The target is a DUF4268 domain-containing protein from an unclassified Prevotella; the sequence here may be just one domain of it. The site is a mostly helical surface with adjoining loops, mixing hydrophobic and charged side chains.

Target sequence: MARYEFWSSFCEYMVANPSDKFRTQSPSYSHWMNIAIGRSKFQISLLLNAKERKITVQLYLGGDMDKKSFDRLLSYKAEAAIGHALDWRRLDGKKTSTIDLYKQCDYTDKSVQPELFDWLKTYTDRFVAFFRPIIKKL

The binder is a nanobody, numbered sequentially along its chain rather than by an antibody scheme.

Starting binder: EVQLQASGGGLVQPGGSLRLSCAASGIIVSTYYVSWYRQAPGKQREVVATINKDGTAVYQDSVEGRFTISRDMAKNTVYLQMNSLKPEDTAVYFCNAFSISGDILDYWGQGTQVTVSS

Backbone model:
Amino acid sequence: MARYEFWSSFCEYMVANPSDKFRTQSPSYSHWMNIAIGRSKFQISLLLNAKERKITVQLYLGGDMDKKSFDRLLSYKAEAAIGHALDWRRLDGKKTSTIDLYKQCDYTDKSVQPELFDWLKTYTDRFVAFFRPIIKKL
Amino acid sequence: EVQLQASGGGLVQPGGSLRLSCAASGIIVSTYYVSWYRQAPGKQREVVATINKDGTAVYQDSVEGRFTISRDMAKNTVYLQMNSLKPEDTAVYFCNAFSISGDILDYWGQGTQVTVSS
């Protein structure tokens, strides 16, 4: 399965190129890998999407029906710290809000995978460094 | 009061270089995230580069490898060295300082025009 192979290779990449910001989960067949961010119901999700030809670093805000966490985070200059425009998905009427960063790619193409692993590490590091301190104070 | 004085803009040919300066007073730049933003006519203002409190630099993909953000602590000034300039870099450039350590503090400088044309 292309998902399992991608996550397995990403985990090997992260052993060779360790982060002081986060640790990977074990490889799975899922289109996601979740990273703890220091608060219940909140997480970073690394997402694979072959149909839309993209990978995603996502900040997931569960239990956010009243949108207080989402609206609070909007007041910070996350895009300056991350170095990229972000997709701020409030999702009114849902329990969840997300903040997404996309890269257009074919993640099943092994020739570009080293670039994708570096991208995932880079932006997961930046998401953790910026958002974790803020989220602990919410 | 807090002032961010941006300077160093001008007219330059493609492939040329410019160095922008953001001189700060009323704050200490190393206690803030300091960013350069740019705004081309008819476009939204976008972040170009940020220097974090620990000195780590972060760049927009389109400028990485060409632009360098740095700071001089003795002069309380942040710089943007812009090399290999392209016509698409033409914009008004603004410096910004923001802090999240307590209340959100968000300060903007006046813009400086950068024009890249033959």

Every structure and outcome here is computed, and none has been confirmed by experiment. Each variant carries substitutions in the binder and is compared with the best design so far.

## Position 57

Suppose Ala57 to Leu were introduced. What would happen to binding? It would likely improve, so Leu57 is carried forward. In CDR2, the alanine has no lasting contact, whereas leucine just grazes the target's Arg126. The extra reach may help, though so light a touch is a thin explanation.

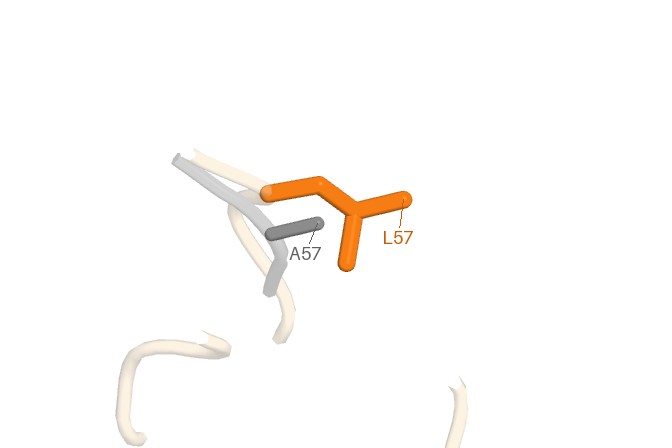
Ala57 to Leu, with the old side chain gray and the new one orange; target residues, blue in close-ups, are too distant to appear here. Throughout, dashed lines are the polar contacts of just the one model drawn; the description keeps to bonds found in a majority of the models.

## Positions 53, 101 and 102

Do Lys53 to Glu, Ser101 to Gln and Gly102 to Asn together strengthen, weaken or preserve binding? They strengthen it, by this estimate, and all are kept. Position 53 in CDR2 stays clear of the target. In CDR3, a backbone hydrogen bond to the target's Lys137 passes from position 102 to 101. The binder's Asp103 also gains a salt bridge with the target's Arg72, and its Asp106 settles against the target's Lys77. The loop may be better seated, but no single substitution can take the credit.

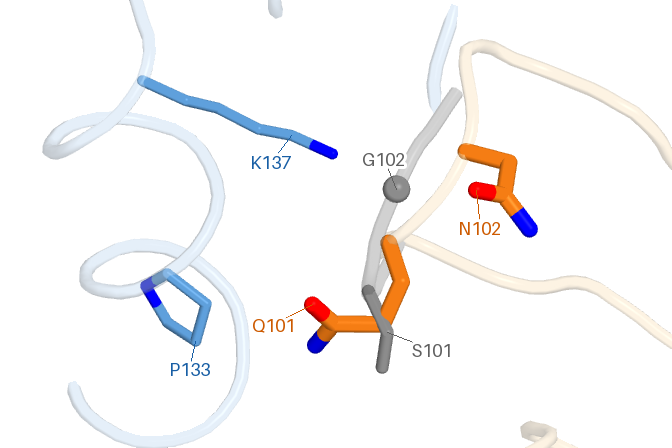
Ser101 to Gln and Gly102 to Asn, with the target's Pro133 and Lys137.

## Positions 98 and 101

Phe98 to Gly with Gln101 to Tyr: keep or toss? Toss; predicted binding worsens sharply, and no reliable pose emerges. CDR3's Phe98 lies against the target's Lys77 and Phe130, and glycine removes that ring entirely. Tyrosine adds bulk where the backbone bonds to the target's Lys137. Either could be responsible.

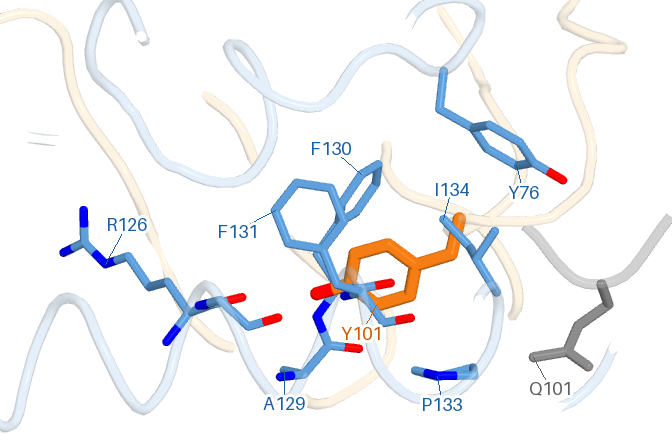
Gln101 to Tyr, laid onto the earlier pose, with target residues including Tyr76, Phe130 and Ile134.

## Positions 98 and 100

What if Phe98 to Tyr and Ile100 to Met were introduced? Binding would probably weaken greatly, with no convincing placement for the binder. CDR3's Ile100 nestles among the target's Tyr76, Phe130, Pro133 and Ile134. Flexible methionine may fill that hydrophobic patch less well, or the new hydroxyl at 98 may be hard to accommodate.

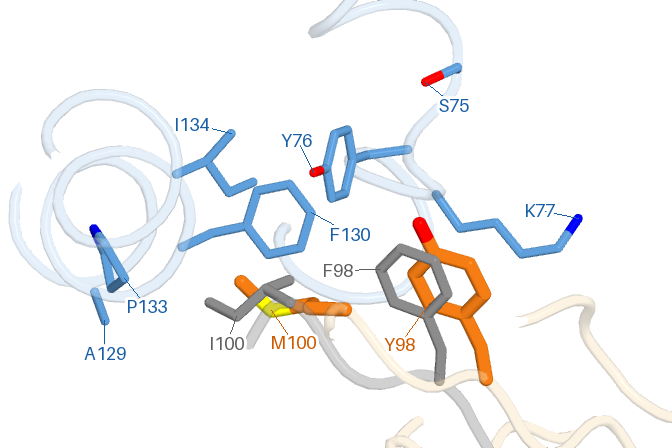
Phe98 to Tyr and Ile100 to Met, with target residues including Tyr76, Lys77 and Phe130.

## Positions 33 and 100

What is the best estimate for Tyr33 to Trp with Ile100 to Thr? Binding is predicted to be far weaker, and the pose becomes uncertain. CDR1's Tyr33 rests on the target's Ala81 and Phe130, where tryptophan may be too large. Threonine, meanwhile, brings a polar group to the hydrophobic patch.

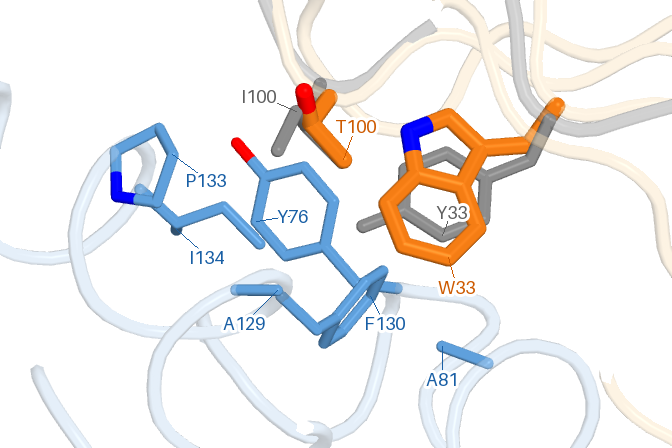
Tyr33 to Trp and Ile100 to Thr, with target residues including Ala81, Phe130 and Ile134.

## Position 52

Is Asn52 to Thr one to keep? Yes; modelled binding improves, and this becomes the best design so far. Neither side chain at this CDR2 position holds a contact with the target, but the binder's Val58 now meets the target's Ala81. The benefit may come indirectly, through the loop's shape.

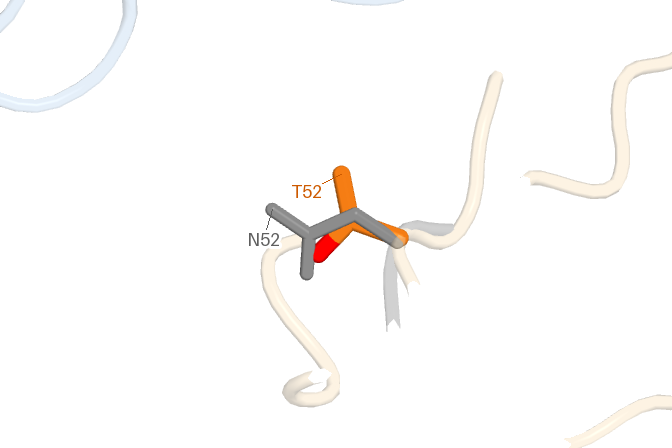
Asn52 to Thr, with no target residue near enough to draw.

## Positions 33, 102 and 104

Suppose Tyr33 to Arg, Asn102 to Gly and Ile104 to Trp came together. What would happen to binding? Probably little change, so none is kept. The pose, however, is different. Position 33 leaves the target's Ala81 and Phe130 for a salt bridge with Glu79 and a hydrogen bond to Leu74's backbone. In CDR3, position 102 loses its light touch on the target's Lys137, while 104 moves from the target's Ser75 to Phe70, Leu74 and Arg90. The new contacts may simply offset the lost ones.

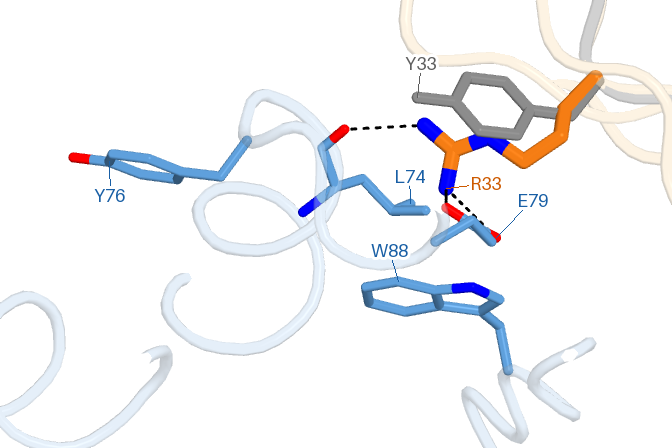
Tyr33 to Arg, with the old binder laid onto the new pose beside the target's Leu74, Tyr76, Glu79 and Trp88.

## Positions 58, 98 and 101

Would Val58 to Thr, Phe98 to Tyr and Gln101 to Arg strengthen, weaken or preserve binding? They weaken it severely, by this estimate, leaving no trustworthy pose. CDR2's Val58 sits against the target's Ala81 and Arg126, and Phe98 against its Tyr76, Lys77 and Phe130; both nonpolar side chains acquire a hydroxyl. Arginine also brings positive charge near the target's Lys137. Their effects cannot be separated.

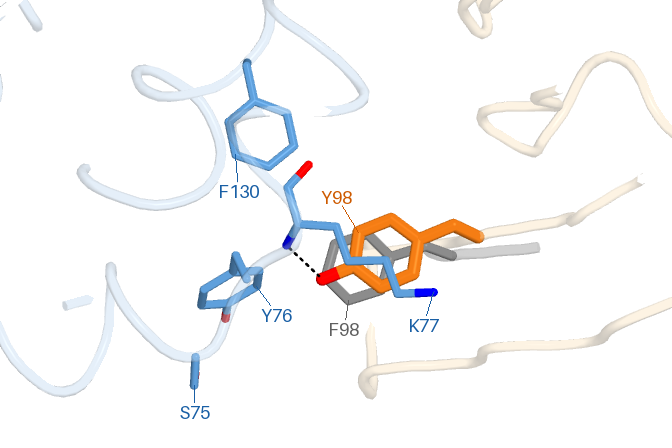
Phe98 to Tyr, with the target's Ser75, Tyr76, Lys77 and Phe130.

## Positions 100 and 103

Ile100 to Glu with Asp103 to Glu: keep or toss? Toss; computed binding falls steeply, without a credible pose. Burying a charge against the target's Phe130, Pro133 and Ile134 is probably costly. Position 103 in CDR3 keeps its charge, but the longer side chain could disturb its salt bridge with the target's Arg72.

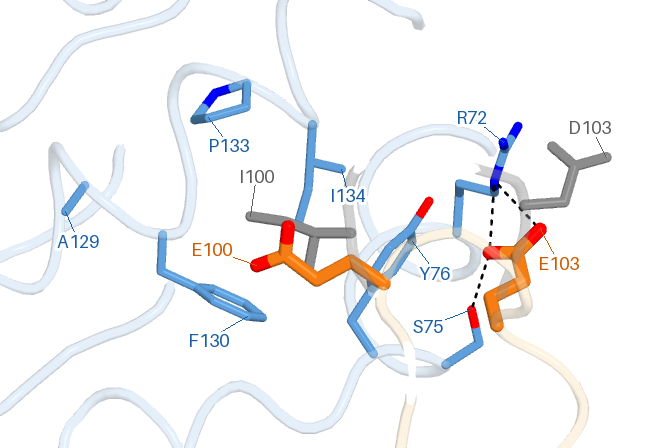
Ile100 to Glu and Asp103 to Glu, with target residues including Arg72, Phe130 and Ile134.

## Positions 98 and 106

What would Phe98 to Leu with Asp106 to Thr do to binding? It would probably become much weaker, and the binder finds no dependable position. Both CDR3 residues engage the target's Lys77. Leucine is hydrophobic but lacks a flat ring, and neutral threonine cannot replace the aspartate's salt bridge. Either loss could matter.

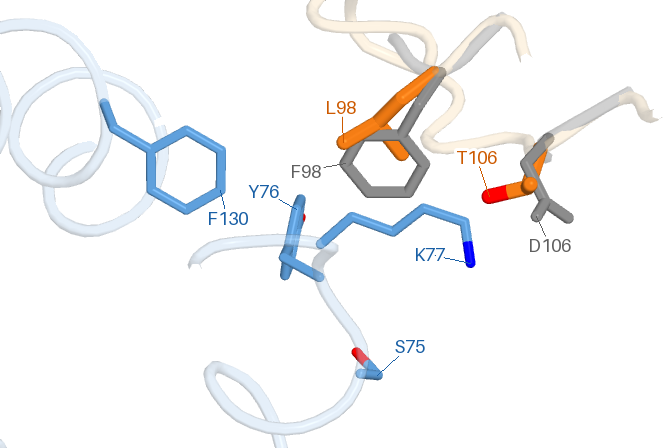
Phe98 to Leu and Asp106 to Thr, laid onto the earlier pose, with the target's Ser75, Tyr76, Lys77 and Phe130.

## Position 100

Does Ile100 to Thr alone strengthen, weaken or preserve binding? It weakens it, by this estimate, and isoleucine stays. Threonine still reaches the target's Phe130 and Ile134, but loses Pro133 and the backbone hydrogen bond to Lys137. Both side chains are branched, so threonine's smaller size and polarity are the likely costs.

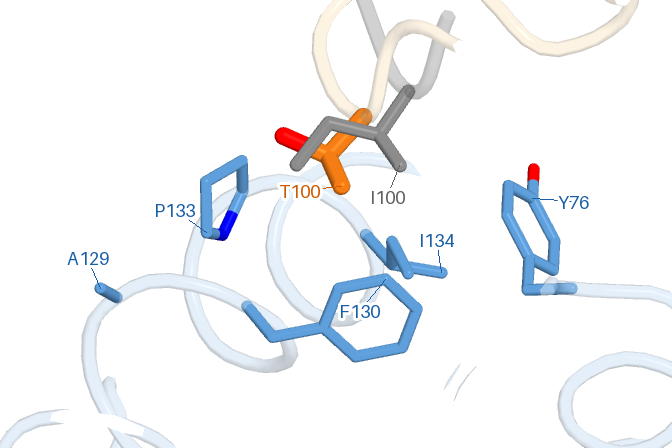
Ile100 to Thr, with the target's Tyr76, Ala129, Phe130, Pro133 and Ile134.

## Positions 31 and 59

Are Thr31 to Arg and Tyr59 to Leu worth keeping? Yes; predicted binding improves, and both are carried forward. Neither position, in CDR1 and CDR2 respectively, steadily touches the target before or after. The binder's framework Val47 gains contact with the target's Glu79, but the contacts do not reveal which substitution helps, or how.

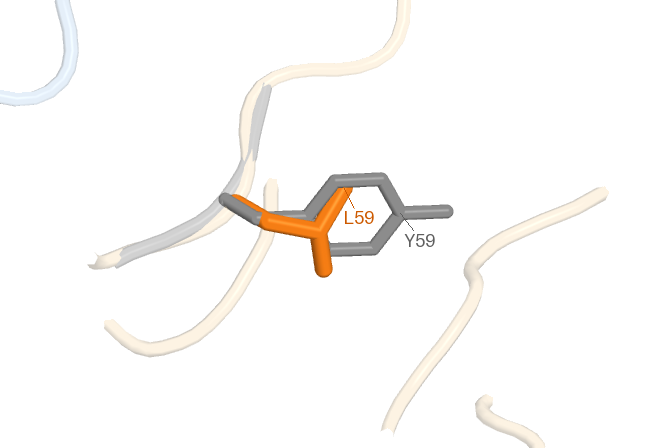
Tyr59 to Leu, with no target residue within drawing range.

## Position 98

Suppose Phe98 to Pro were introduced alone. How would binding respond? It would likely weaken drastically, with no reliable pose remaining. Proline removes the aromatic ring lying against the target's Tyr76 and Lys77, and it also constrains the backbone. The damage could therefore come from lost contact, a distorted CDR3, or both.

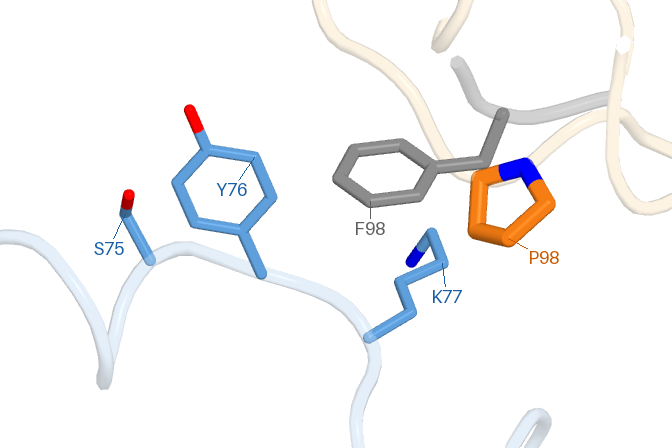
Phe98 to Pro, laid onto the earlier pose, with the target's Ser75, Tyr76 and Lys77.

## Position 35

What is the best estimate for Ser35 to Ala? Binding is predicted to be preserved, and the best design so far stands. This CDR1 serine only brushes the target's Ala80. Alanine loses that touch while the binder's Phe98 picks up contact with Ala80, so the hydroxyl seems dispensable.

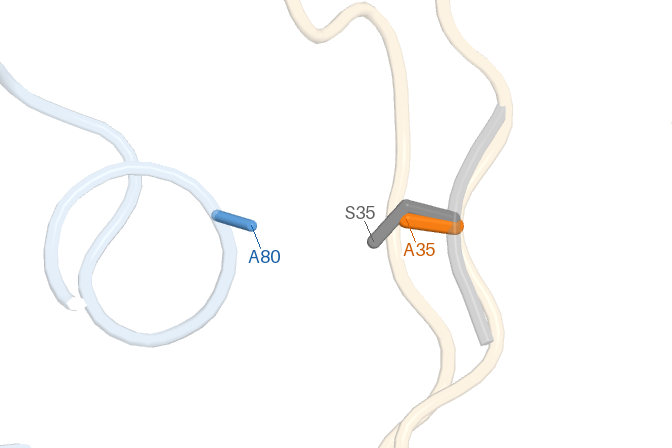
Ser35 to Ala, with the target's Ala80.

## Positions 58, 100 and 102

Val58 to Phe, Ile100 to Leu and Asn102 to Ser: keep or toss? Toss; modelled binding worsens greatly, and the pose cannot be trusted. Phenylalanine may crowd the target's Ala81 and Arg126, while leucine branches differently from isoleucine and may fit the hydrophobic patch poorly. Asn102 only skims the target's Lys137, making it a less obvious suspect, though no substitution is isolated.

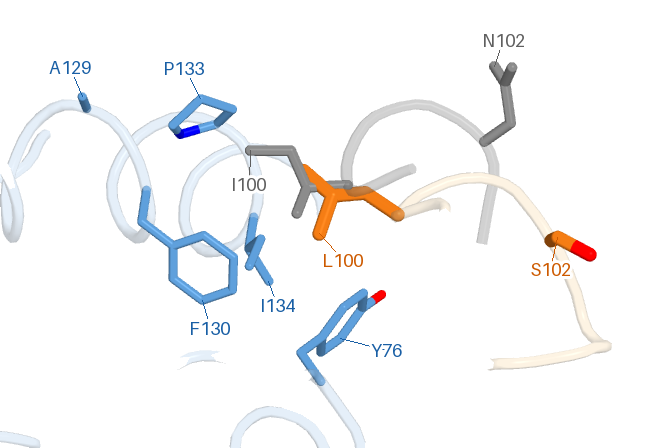
Ile100 to Leu and Asn102 to Ser, with target residues including Tyr76, Phe130, Pro133 and Ile134.

## What the predictions favor

The best design overall combines Thr31 to Arg, Asn52 to Thr, Lys53 to Glu, Ala57 to Leu, Tyr59 to Leu, Ser101 to Gln and Gly102 to Asn. Its predicted binding is far better than at the start, with moderate confidence in the interface.

Final binder: EVQLQASGGGLVQPGGSLRLSCAASGIIVSRYYVSWYRQAPGKQREVVATITEDGTLVLQDSVEGRFTISRDMAKNTVYLQMNSLKPEDTAVYFCNAFSIQNDILDYWGQGTQVTVSS

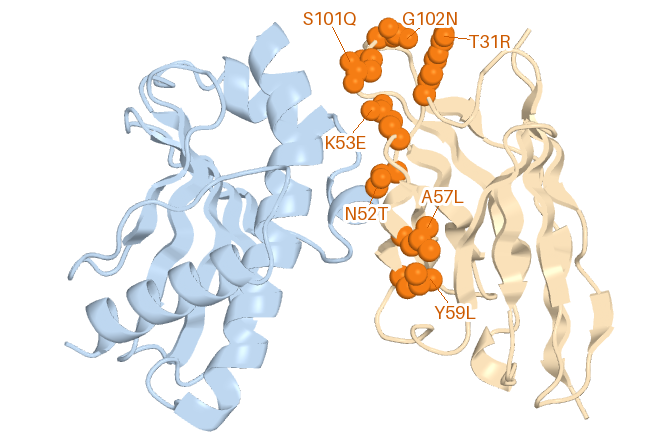
The final complex, with the target pale blue, the binder pale orange and the side chains that differ from the start as orange spheres.

The predictions favor a hydrophobic center in CDR3: Phe98 against the target's Tyr76 and Lys77, and Ile100 against its Tyr76, Phe130, Pro133 and Ile134. Every variant replacing either fares worse, although only Phe98 to Pro and Ile100 to Thr are tested alone.

Around that center, acidic side chains appear to suit the target's positive charges. The binder's Asp103 pairs with Arg72 and Lys137, its Asp106 with Lys77, and its Asp54 with Lys21. The CDR3 backbone also hydrogen-bonds to the target's Lys137. Nearby, the binder's aromatic Tyr33 and compact Val47, Thr50 and Val58 cover the target around Ala80 and Ala81, while its Thr50 and Gln60 hydrogen-bond to the target's backbone. None of these side chains is tested alone.

The predicted gains come from the edges of the interface and from positions outside it. The models favor exploring there, while avoiding polar or charged residues at 100, proline at 98 and, more tentatively, even conservative swaps at either position.